# Side-chain swaps in an antibody Fv against a GntR repressor

The target was the probable D-xylose utilization operon transcriptional repressor (gntR) of *Paenarthrobacter nicotinovorans*.

Target sequence: MDATSKRLTRTTVASQVRDFIVMEIAQGRLPLGAPVREMEIAAQLGTSQTPVREAFRELAALGLLESRIHVGTRVRQLAEKDLVEAVPIRSALEGIAGRLAANNYHKHAEEVRGSFEAMKEVAEGGDRRVFAAASTTFHRSVVRAAENASLLRAWNALGIEVMTILAMASSDIPLDDAAESHRPIVDALEAGDPELAEHALTHHVAAYLPATAHSNGGVDAAVQAS

Starting Fv, numbered sequentially along each chain: VH: EVQLVESGGGLVQPGGSLKLSCAASGFTFSGYAMNWVRQAPGKGLEWVARIRSKANSYATYYADSVKDRFTISRDDSKNTAYLQMNNLKTEDTAVYYCARNPYFYLSHFDYWGQGTLVTVSS VL: QTVVTQEPSLTVSPGGTVTLTCGSSTGAVTEGYYPNWVQQKPGQAPRGLIGDTYNKHSGTPARFSGSLLGGKAALTLSGVQPEDEAEYYCLLYYGGAWVFGGGTKLTVL

Predicted starting complex, target first:
Amino acid sequence: MDATSKRLTRTTVASQVRDFIVMEIAQGRLPLGAPVREMEIAAQLGTSQTPVREAFRELAALGLLESRIHVGTRVRQLAEKDLVEAVPIRSALEGIAGRLAANNYHKHAEEVRGSFEAMKEVAEGGDRRVFAAASTTFHRSVVRAAENASLLRAWNALGIEVMTILAMASSDIPLDDAAESHRPIVDALEAGDPELAEHALTHHVAAYLPATAHSNGGVDAAVQAS
Amino acid sequence: EVQLVESGGGLVQPGGSLKLSCAASGFTFSGYAMNWVRQAPGKGLEWVARIRSKANSYATYYADSVKDRFTISRDDSKNTAYLQMNNLKTEDTAVYYCARNPYFYLSHFDYWGQGTLVTVSS
Amino acid sequence: QTVVTQEPSLTVSPGGTVTLTCGSSTGAVTEGYYPNWVQQKPGQAPRGLIGDTYNKHSGTPARFSGSLLGGKAALTLSGVQPEDEAEYYCLLYYGGAWVFGGGTKLTVL
Repeated sequence: MDATSKRLTRTTVASQVRDFIVMEIAQGRLPLGAPVREMEIAAQLGTSQTPVREAFRELAALGLLESRIHVGTRVRQLAEKDLVEAVPIRSALEGIAGRLAANNYHKHAEEVRGSFEAMKEVAEGGDRRVFAAASTTFHRSVVRAAENASLLRAWNALGIEVMTILAMASSDIPLDDAAESHRPIVDALEAGDPELAEHALTHHVAAYLPATAHSNGGVDAAVQAS
Repeated sequence: EVQLVESGGGLVQPGGSLKLSCAASGFTFSGYAMNWVRQAPGKGLEWVARIRSKANSYATYYADSVKDRFTISRDDSKNTAYLQMNNLKTEDTAVYYCARNPYFYLSHFDYWGQGTLVTVSS
Repeated sequence: QTVVTQEPSLTVSPGGTVTLTCGSSTGAVTEGYYPNWVQQKPGQAPRGLIGDTYNKHSGTPARFSGSLLGGKAALTLSGVQPEDEAEYYCLLYYGGAWVFGGGTKLTVL
């Protein structure tokens, strides 16, 4: 038998460029709508333009950068309101997913538990971008366990990885604490408790969003107030 | 190791003012909500105030009993939360604890300081 | 006026099982109240045991568990040890504010 599967790792240069740009956006040093130039980034980071161009392409696919004829590449004008509007939708979709997944967990347990354990392992490495991808993979495994193709399509349209990247870049919370915060979801699914799973996912999603997406009246606070 | 250390307590007359500090270490302070909780002598715990992280726009919340008299604040560059107490009353006499929420928002009160005593009497 | 209600005191033998409850004057307690449980021993600062209804903090012994039971939050100790003698507070979230219960004094005889 050949070697076991390699741990998922990326080439460090393009990933480092991507993470740098995300951090500059999250910290406000690279404002929304600001131009971003390949040569300037390459010079700043002491690298060639090839990994920078790859990072730009990846960030454009994630919706953080955009290129327009006669304007060039710039940070997309993602309105704070667009992120805030997505919070209750994501919370509702993942809540429903948890409820349905609790009834199907036995068929998906290896994938869900495996993605949770992978997230904990990635947290030890300290790379927030890698953690955001692992967190997204975990949430996708729960949505997939719901066995509802329409739900999965709706969830995929929300740009969850982008939201997670921005939240992690704008927060100093330790990654091991962030990973451990997903344990209530796994515990609820393993108990086969649909109401508990719905609750765990709804509250987790509301707590995980970027600062601009959070409000004093988050999903659960609004429900309590009613 | 997570540590929360309160200071600034003491004796004050009714109508007076005090400012409490909660110095934090051993964790990334800026990512956590911070709370003040008090315990009058021989009594139970009473939640006083909460301030959320920068990620949550530093939103503040107060118990009705202290609203308009107390102000919670934080300085993330100093890893410190504060409680400004004005127009103090004898019923404000208590040990004041600070406590953190360990997960982004509302999940837990896991670590507490040792408390600082505030005595309001003539 | 919101009131959070706990048993004033309970007694349990070492090795026994006891359940503490936490009710709200506003109605049945759900997970949306974010039930938390805090332990305080005489002369000591409080320490968190359980948050968000079920979630144990680091260092909380396995014999502690949180649940919802009969419209109340519940803390169950299975296999109680003498060092569990303490006061136990629950607290519930009301859309911006936390409210503590009066506390339950647990005596281990």

All structures and changes in binding were computed, and none was measured.

## 1. VH F104K and VL Y94H

Both swaps replaced CDR3 aromatics, whose partners were unknown because the starting Fv could not be placed reliably on the target. Predicted affinity remained equally poor. The new design also lacked a dependable pose, and the starting Fv stayed the incumbent.

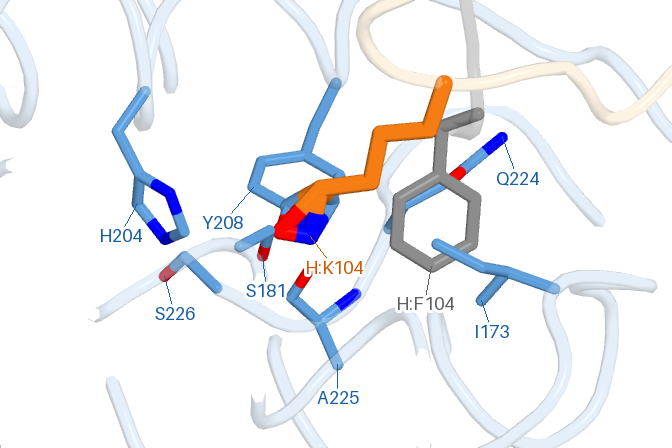
VH F104K with target residues including H204 and Y208; close-ups show old side chains in gray, new ones in orange and target residues in blue. Only one of the repeated predictions is pictured each time, with dashes for its possible hydrogen bonds; the description keeps to bonds found in a majority of the models.

## 2. VH F104K and L106I

VH F104K was paired with L106I, another CDR-H3 swap at a position without known contacts. Predicted binding after these swaps was unchanged. The binding mode remained unresolved, and neither was kept.

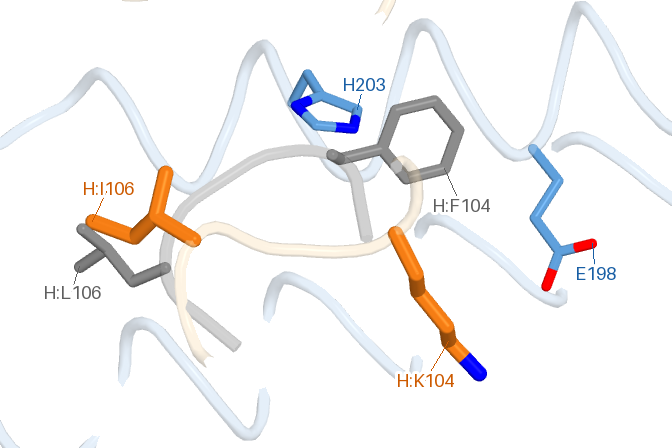
VH F104K and L106I with target E198 and H203, the old binder laid onto the new pose.

## 3. VH Y103P and F104M, VL T30L

This design removed two CDR-H3 aromatics and a CDR-L1 hydroxyl, none with an assigned partner. When the swaps were introduced, the modelled complex was no different in strength. No credible interface emerged, and they were dropped.

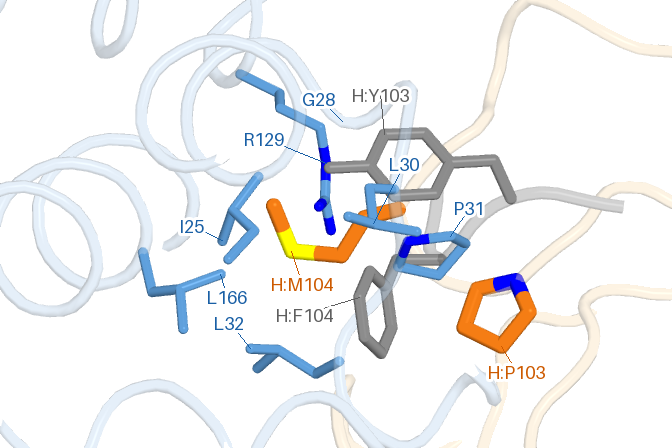
VH Y103P and F104M with target residues including I25, L30 and R129, the old binder laid onto the new pose.

## 4. VH A33H and F104K

VH F104K was combined with the enlargement of A33 in CDR-H1 to histidine, again without known starting contacts. With these swaps, the Fv was predicted to hold the target just as poorly. Its placement stayed uncertain, and the incumbent stood.

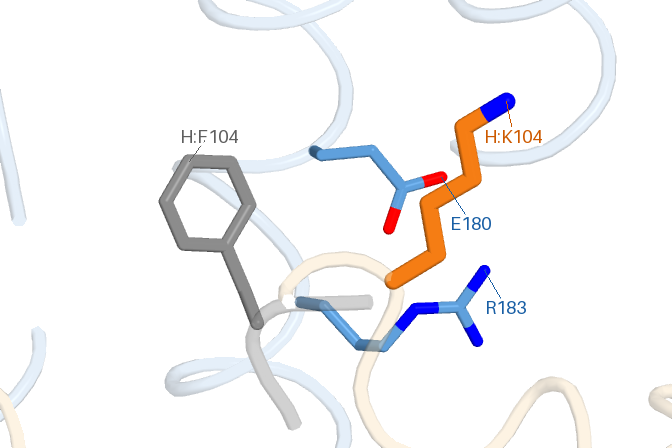
VH F104K with target E180 and R183, the old binder laid onto the new pose.

## 5. VH F104K, VL E31D, G32S and D52S

VH F104K was joined by VL E31D and G32S in CDR-L1 and VL D52S in CDR-L2. None of the old residues had a defined partner. With these swaps in place, predicted engagement was far better than the incumbent's, and all four were carried forward.

VL D31 formed salt bridges with target R140 and R144, and both hydrogen-bonded to and rested against target T137. VL S32 lay against target E111 and hydrogen-bonded to it and to R144. VH K104 only grazed target D127 and V130, while VL S52 made no lasting contact. This suggested a polar anchor in CDR-L1, although no swap was isolated, and losing the VL D52 charge might also have suited this largely acidic surface.

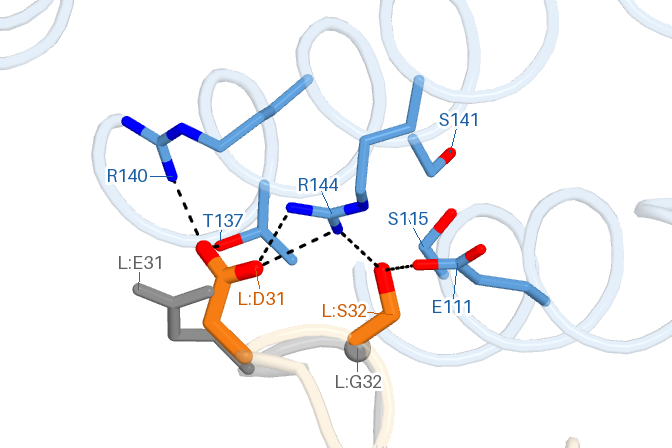
VL E31D and G32S with target residues including E111, T137, R140 and R144, the old binder laid onto the new pose.

## 6. VH L106F

VH L106, which nestled against target A118, E121 and V122, became phenylalanine. Carrying this swap, the Fv was predicted to bind far worse than the incumbent. It no longer had a reliable pose, and leucine was retained. The larger, rigid ring may not have fitted with the loop arranged as it was in this background.

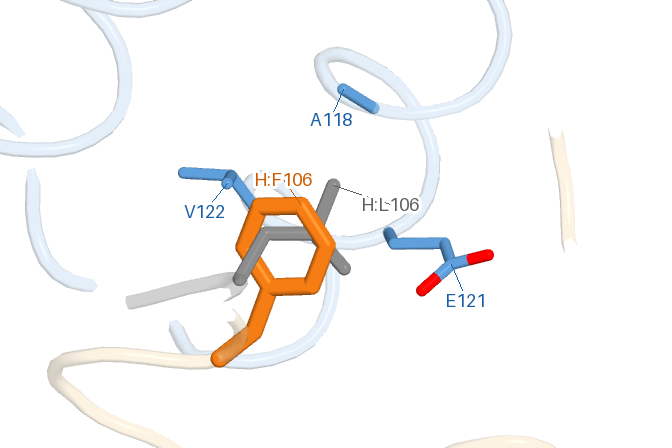
VH L106F with target A118, E121 and V122.

## 7. VH N56Y

VH N56 in CDR-H2, a hydrogen-bond partner of target E124, became tyrosine. Predicted affinity worsened sharply, and the swap was rejected. The complex became too uncertain to assign contacts. A bulky ring plausibly could not reproduce the short amide's bond to the carboxylate.

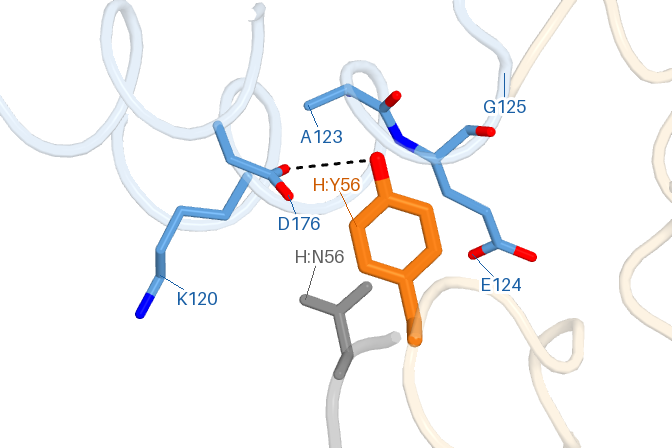
VH N56Y with target residues including K120, E124 and G125.

## 8. VH A59D and S107L

Neither VH A59 in CDR-H2 nor S107 in CDR-H3 had touched the target consistently. Predicted binding after A59D and S107L improved, and this design became the incumbent.

VH L107 brushed target E121, whereas VH D59 found no stable partner. Elsewhere, VL T26 gained a hydrogen bond to target E110, and VH Y105 lost its packing against target V130. These small changes did not clearly explain the gain.

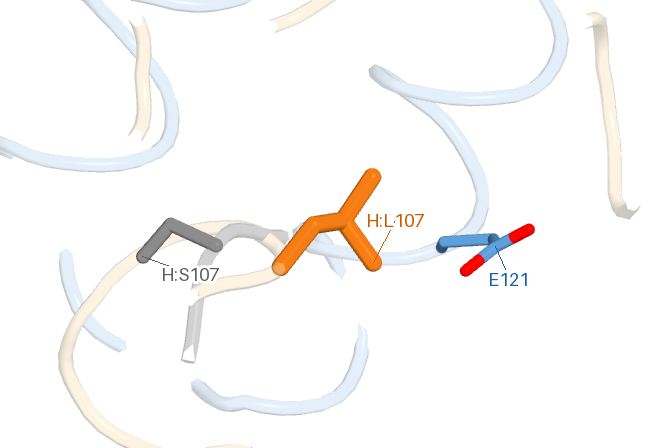
VH S107L with target E121.

## 9. VH G31N, K54T and L106F

VH L106F returned alongside G31N and K54T. VH L106 now rested on target V122 and V130, while VH G31 and K54 had no persistent contacts. When the swaps were introduced, the modelled complex was slightly tighter, and all three were carried forward.

VH F106 packed against target Q27, V130 and A133, a partly nonpolar patch suited to a ring. VH N31 and T54 remained unengaged. VH R52 gained a salt bridge with target E124, and VH L107 settled against target E121. The contrast with design 6 suggested that phenylalanine depended on its surroundings, perhaps the neighbouring VH L107, although the other intervening swaps could have mattered.

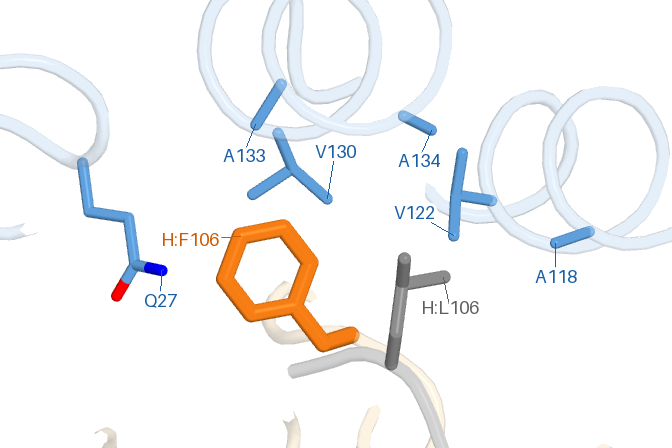
VH L106F with target residues including Q27, V130 and A133.

## 10. VL D31E

This swap restored glutamate in place of VL D31, which had bridged to target R140 and R144 and hydrogen-bonded to target T137. With it, the Fv was predicted to hold the target less firmly, so aspartate stayed.

VL E31 preserved the salt bridges and packing but lost the hydrogen bond, and VL T30 lost its bond to target R144. New CDR-H2 packing did not compensate. Since charge was conserved, the extra methylene probably disturbed the local hydrogen-bond geometry.

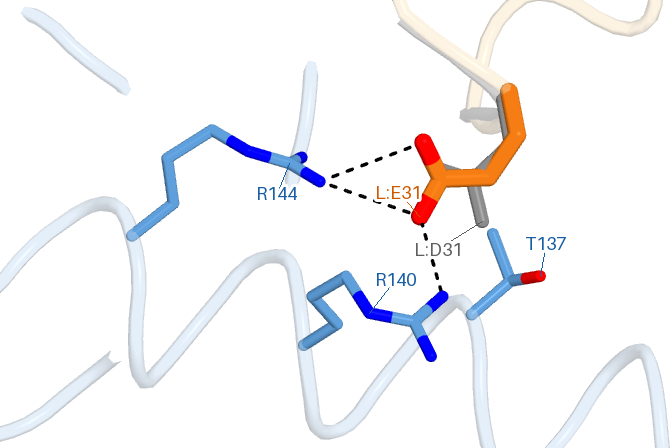
VL D31E with target T137, R140 and R144.

## 11. VH S57R, N101I and Y105D

Of the three VH residues replaced, only Y105 had reached the target, lightly touching its V130. With the swaps in place, predicted engagement was slightly worse than the incumbent's, and none was kept.

VH D105 still skimmed target V130, while VH R57 and I101 made no sustained contact. The pose shifted: despite new contacts to target E121, VH L107 lost its packing on target A118 and E121, as did VH Y103 on target G125. VH D59 also approached the like-charged target E124. Lost packing and repulsion may both have contributed.

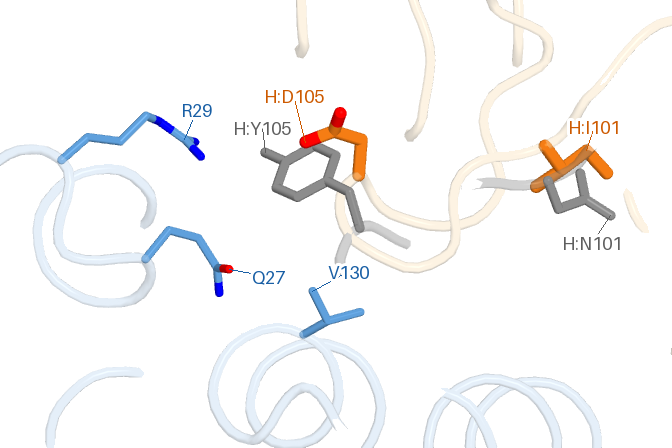
VH Y105D and N101I with target Q27, R29 and V130.

## 12. VH N35H, N101I and Y105E

VH Y105, at the edge of target V130, became glutamate, together with swaps at the unengaged VH N35 and N101. Carrying these, the Fv was predicted to bind worse than the incumbent, which was retained.

None of the new side chains held a contact, and the pose moved. VH R52 switched its salt bridge from target E124 to E121, VH F106 added packing on target V122 and A134, and VL D31 lost its hydrogen bond to target T137. As in design 11, an acid at VH 105 or isoleucine at VH 101 may have unsettled CDR-H3, but their effects were not separated.

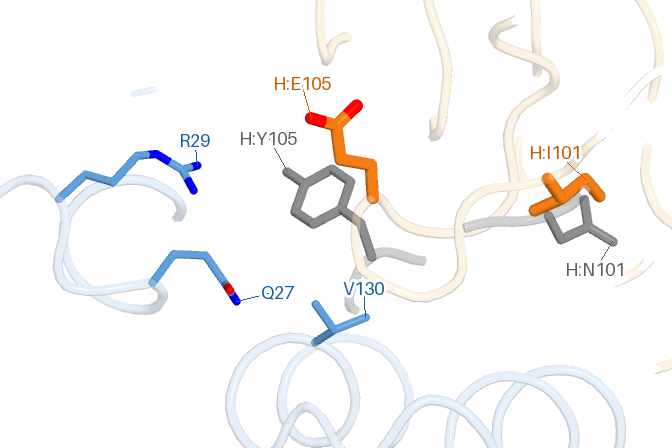
VH Y105E and N101I with target Q27, R29 and V130.

## 13. VH A55K and VL S52H

VH A55 had just reached target E124, and VL S52 had no regular partner. Predicted affinity after the two swaps was roughly maintained, and the incumbent stood.

VL H52 packed against target A133 and T137 and hydrogen-bonded to the latter, while VH K55 merely brushed target E124 and D176. Other VL contacts formed, but VL T26 and T30 lost their bonds to target E110 and R144, respectively. The gains appeared to be offset by losses in CDR-L1.

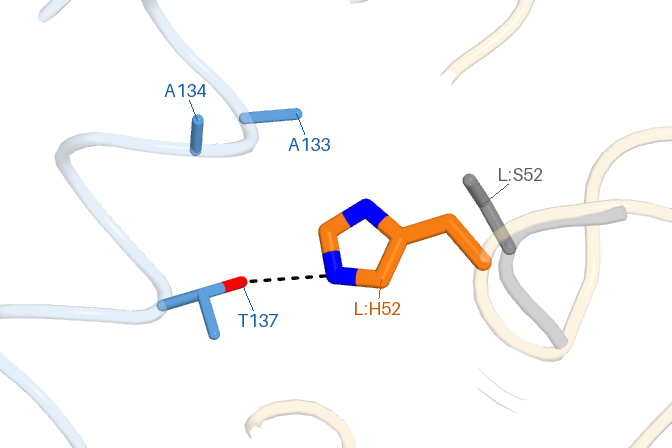
VL S52H with target A133, A134 and T137.

## 14. VH A55K and P102R, VL K56R

VH A55, beside target E124, again became lysine, while the unengaged VH P102 and VL K56 became arginines. Predicted binding after these swaps was reduced, and they were discarded.

VH K55 lay against target E124 and hydrogen-bonded to its backbone, VL R56 grazed target Q44, and VH R102 found no steady partner. VH Y103 moved from target G125 to E121, and VH L107 lost its packing on target A118 and E121. Removing proline may have loosened CDR-H3, although that swap was not tested alone.

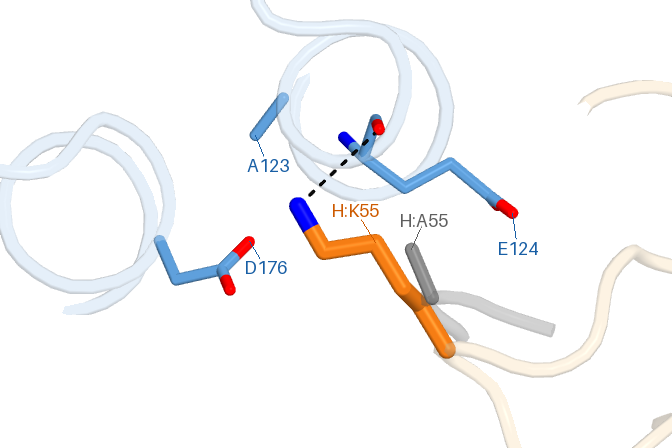
VH A55K with target A123, E124 and D176.

## Final design and target preferences

Design 9 was the best overall, with predicted binding far better than the start and a moderately confident interface. It carried VH G31N, K54T, A59D, F104K, L106F and S107L, and VL E31D, G32S and D52S.

Final Fv: VH: EVQLVESGGGLVQPGGSLKLSCAASGFTFSNYAMNWVRQAPGKGLEWVARIRSTANSYDTYYADSVKDRFTISRDDSKNTAYLQMNNLKTEDTAVYYCARNPYKYFLHFDYWGQGTLVTVSS VL: QTVVTQEPSLTVSPGGTVTLTCGSSTGAVTDSYYPNWVQQKPGQAPRGLIGSTYNKHSGTPARFSGSLLGGKAALTLSGVQPEDEAEYYCLLYYGGAWVFGGGTKLTVL

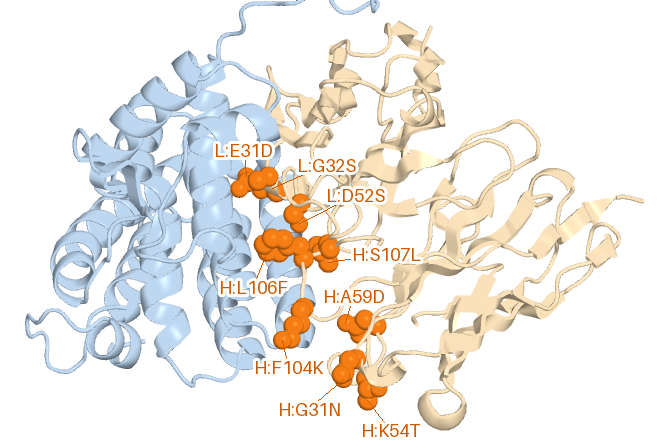
The final complex, with the target in pale blue, the Fv in pale orange and side chains differing from the start as orange spheres.

The predictions favored a polar CDR-L1, with a short acid at VL 31 facing target T137, R140 and R144, and hydroxyl-bearing residues at VL 26, 30, 32 and 33 facing target E110 and E111. Target E117, E121 and E124 were matched by the basic VH R50 and R52, with hydrogen bonds from VH S53 and VL Y93. Hydrophobic side chains at VH 106 and 107 covered target A118, V130 and A133, although phenylalanine at VH 106 was accommodated only in the later background.

The predictions disfavored lengthening the acid at VL 31 and placing tyrosine at VH 56. Less certainly, they argued against combinations that put an acid at VH 105 with isoleucine at VH 101, or arginine in place of VH P102. Added contacts brought no predicted benefit when CDR-L1 hydrogen bonds or VH L107 packing were lost in exchange.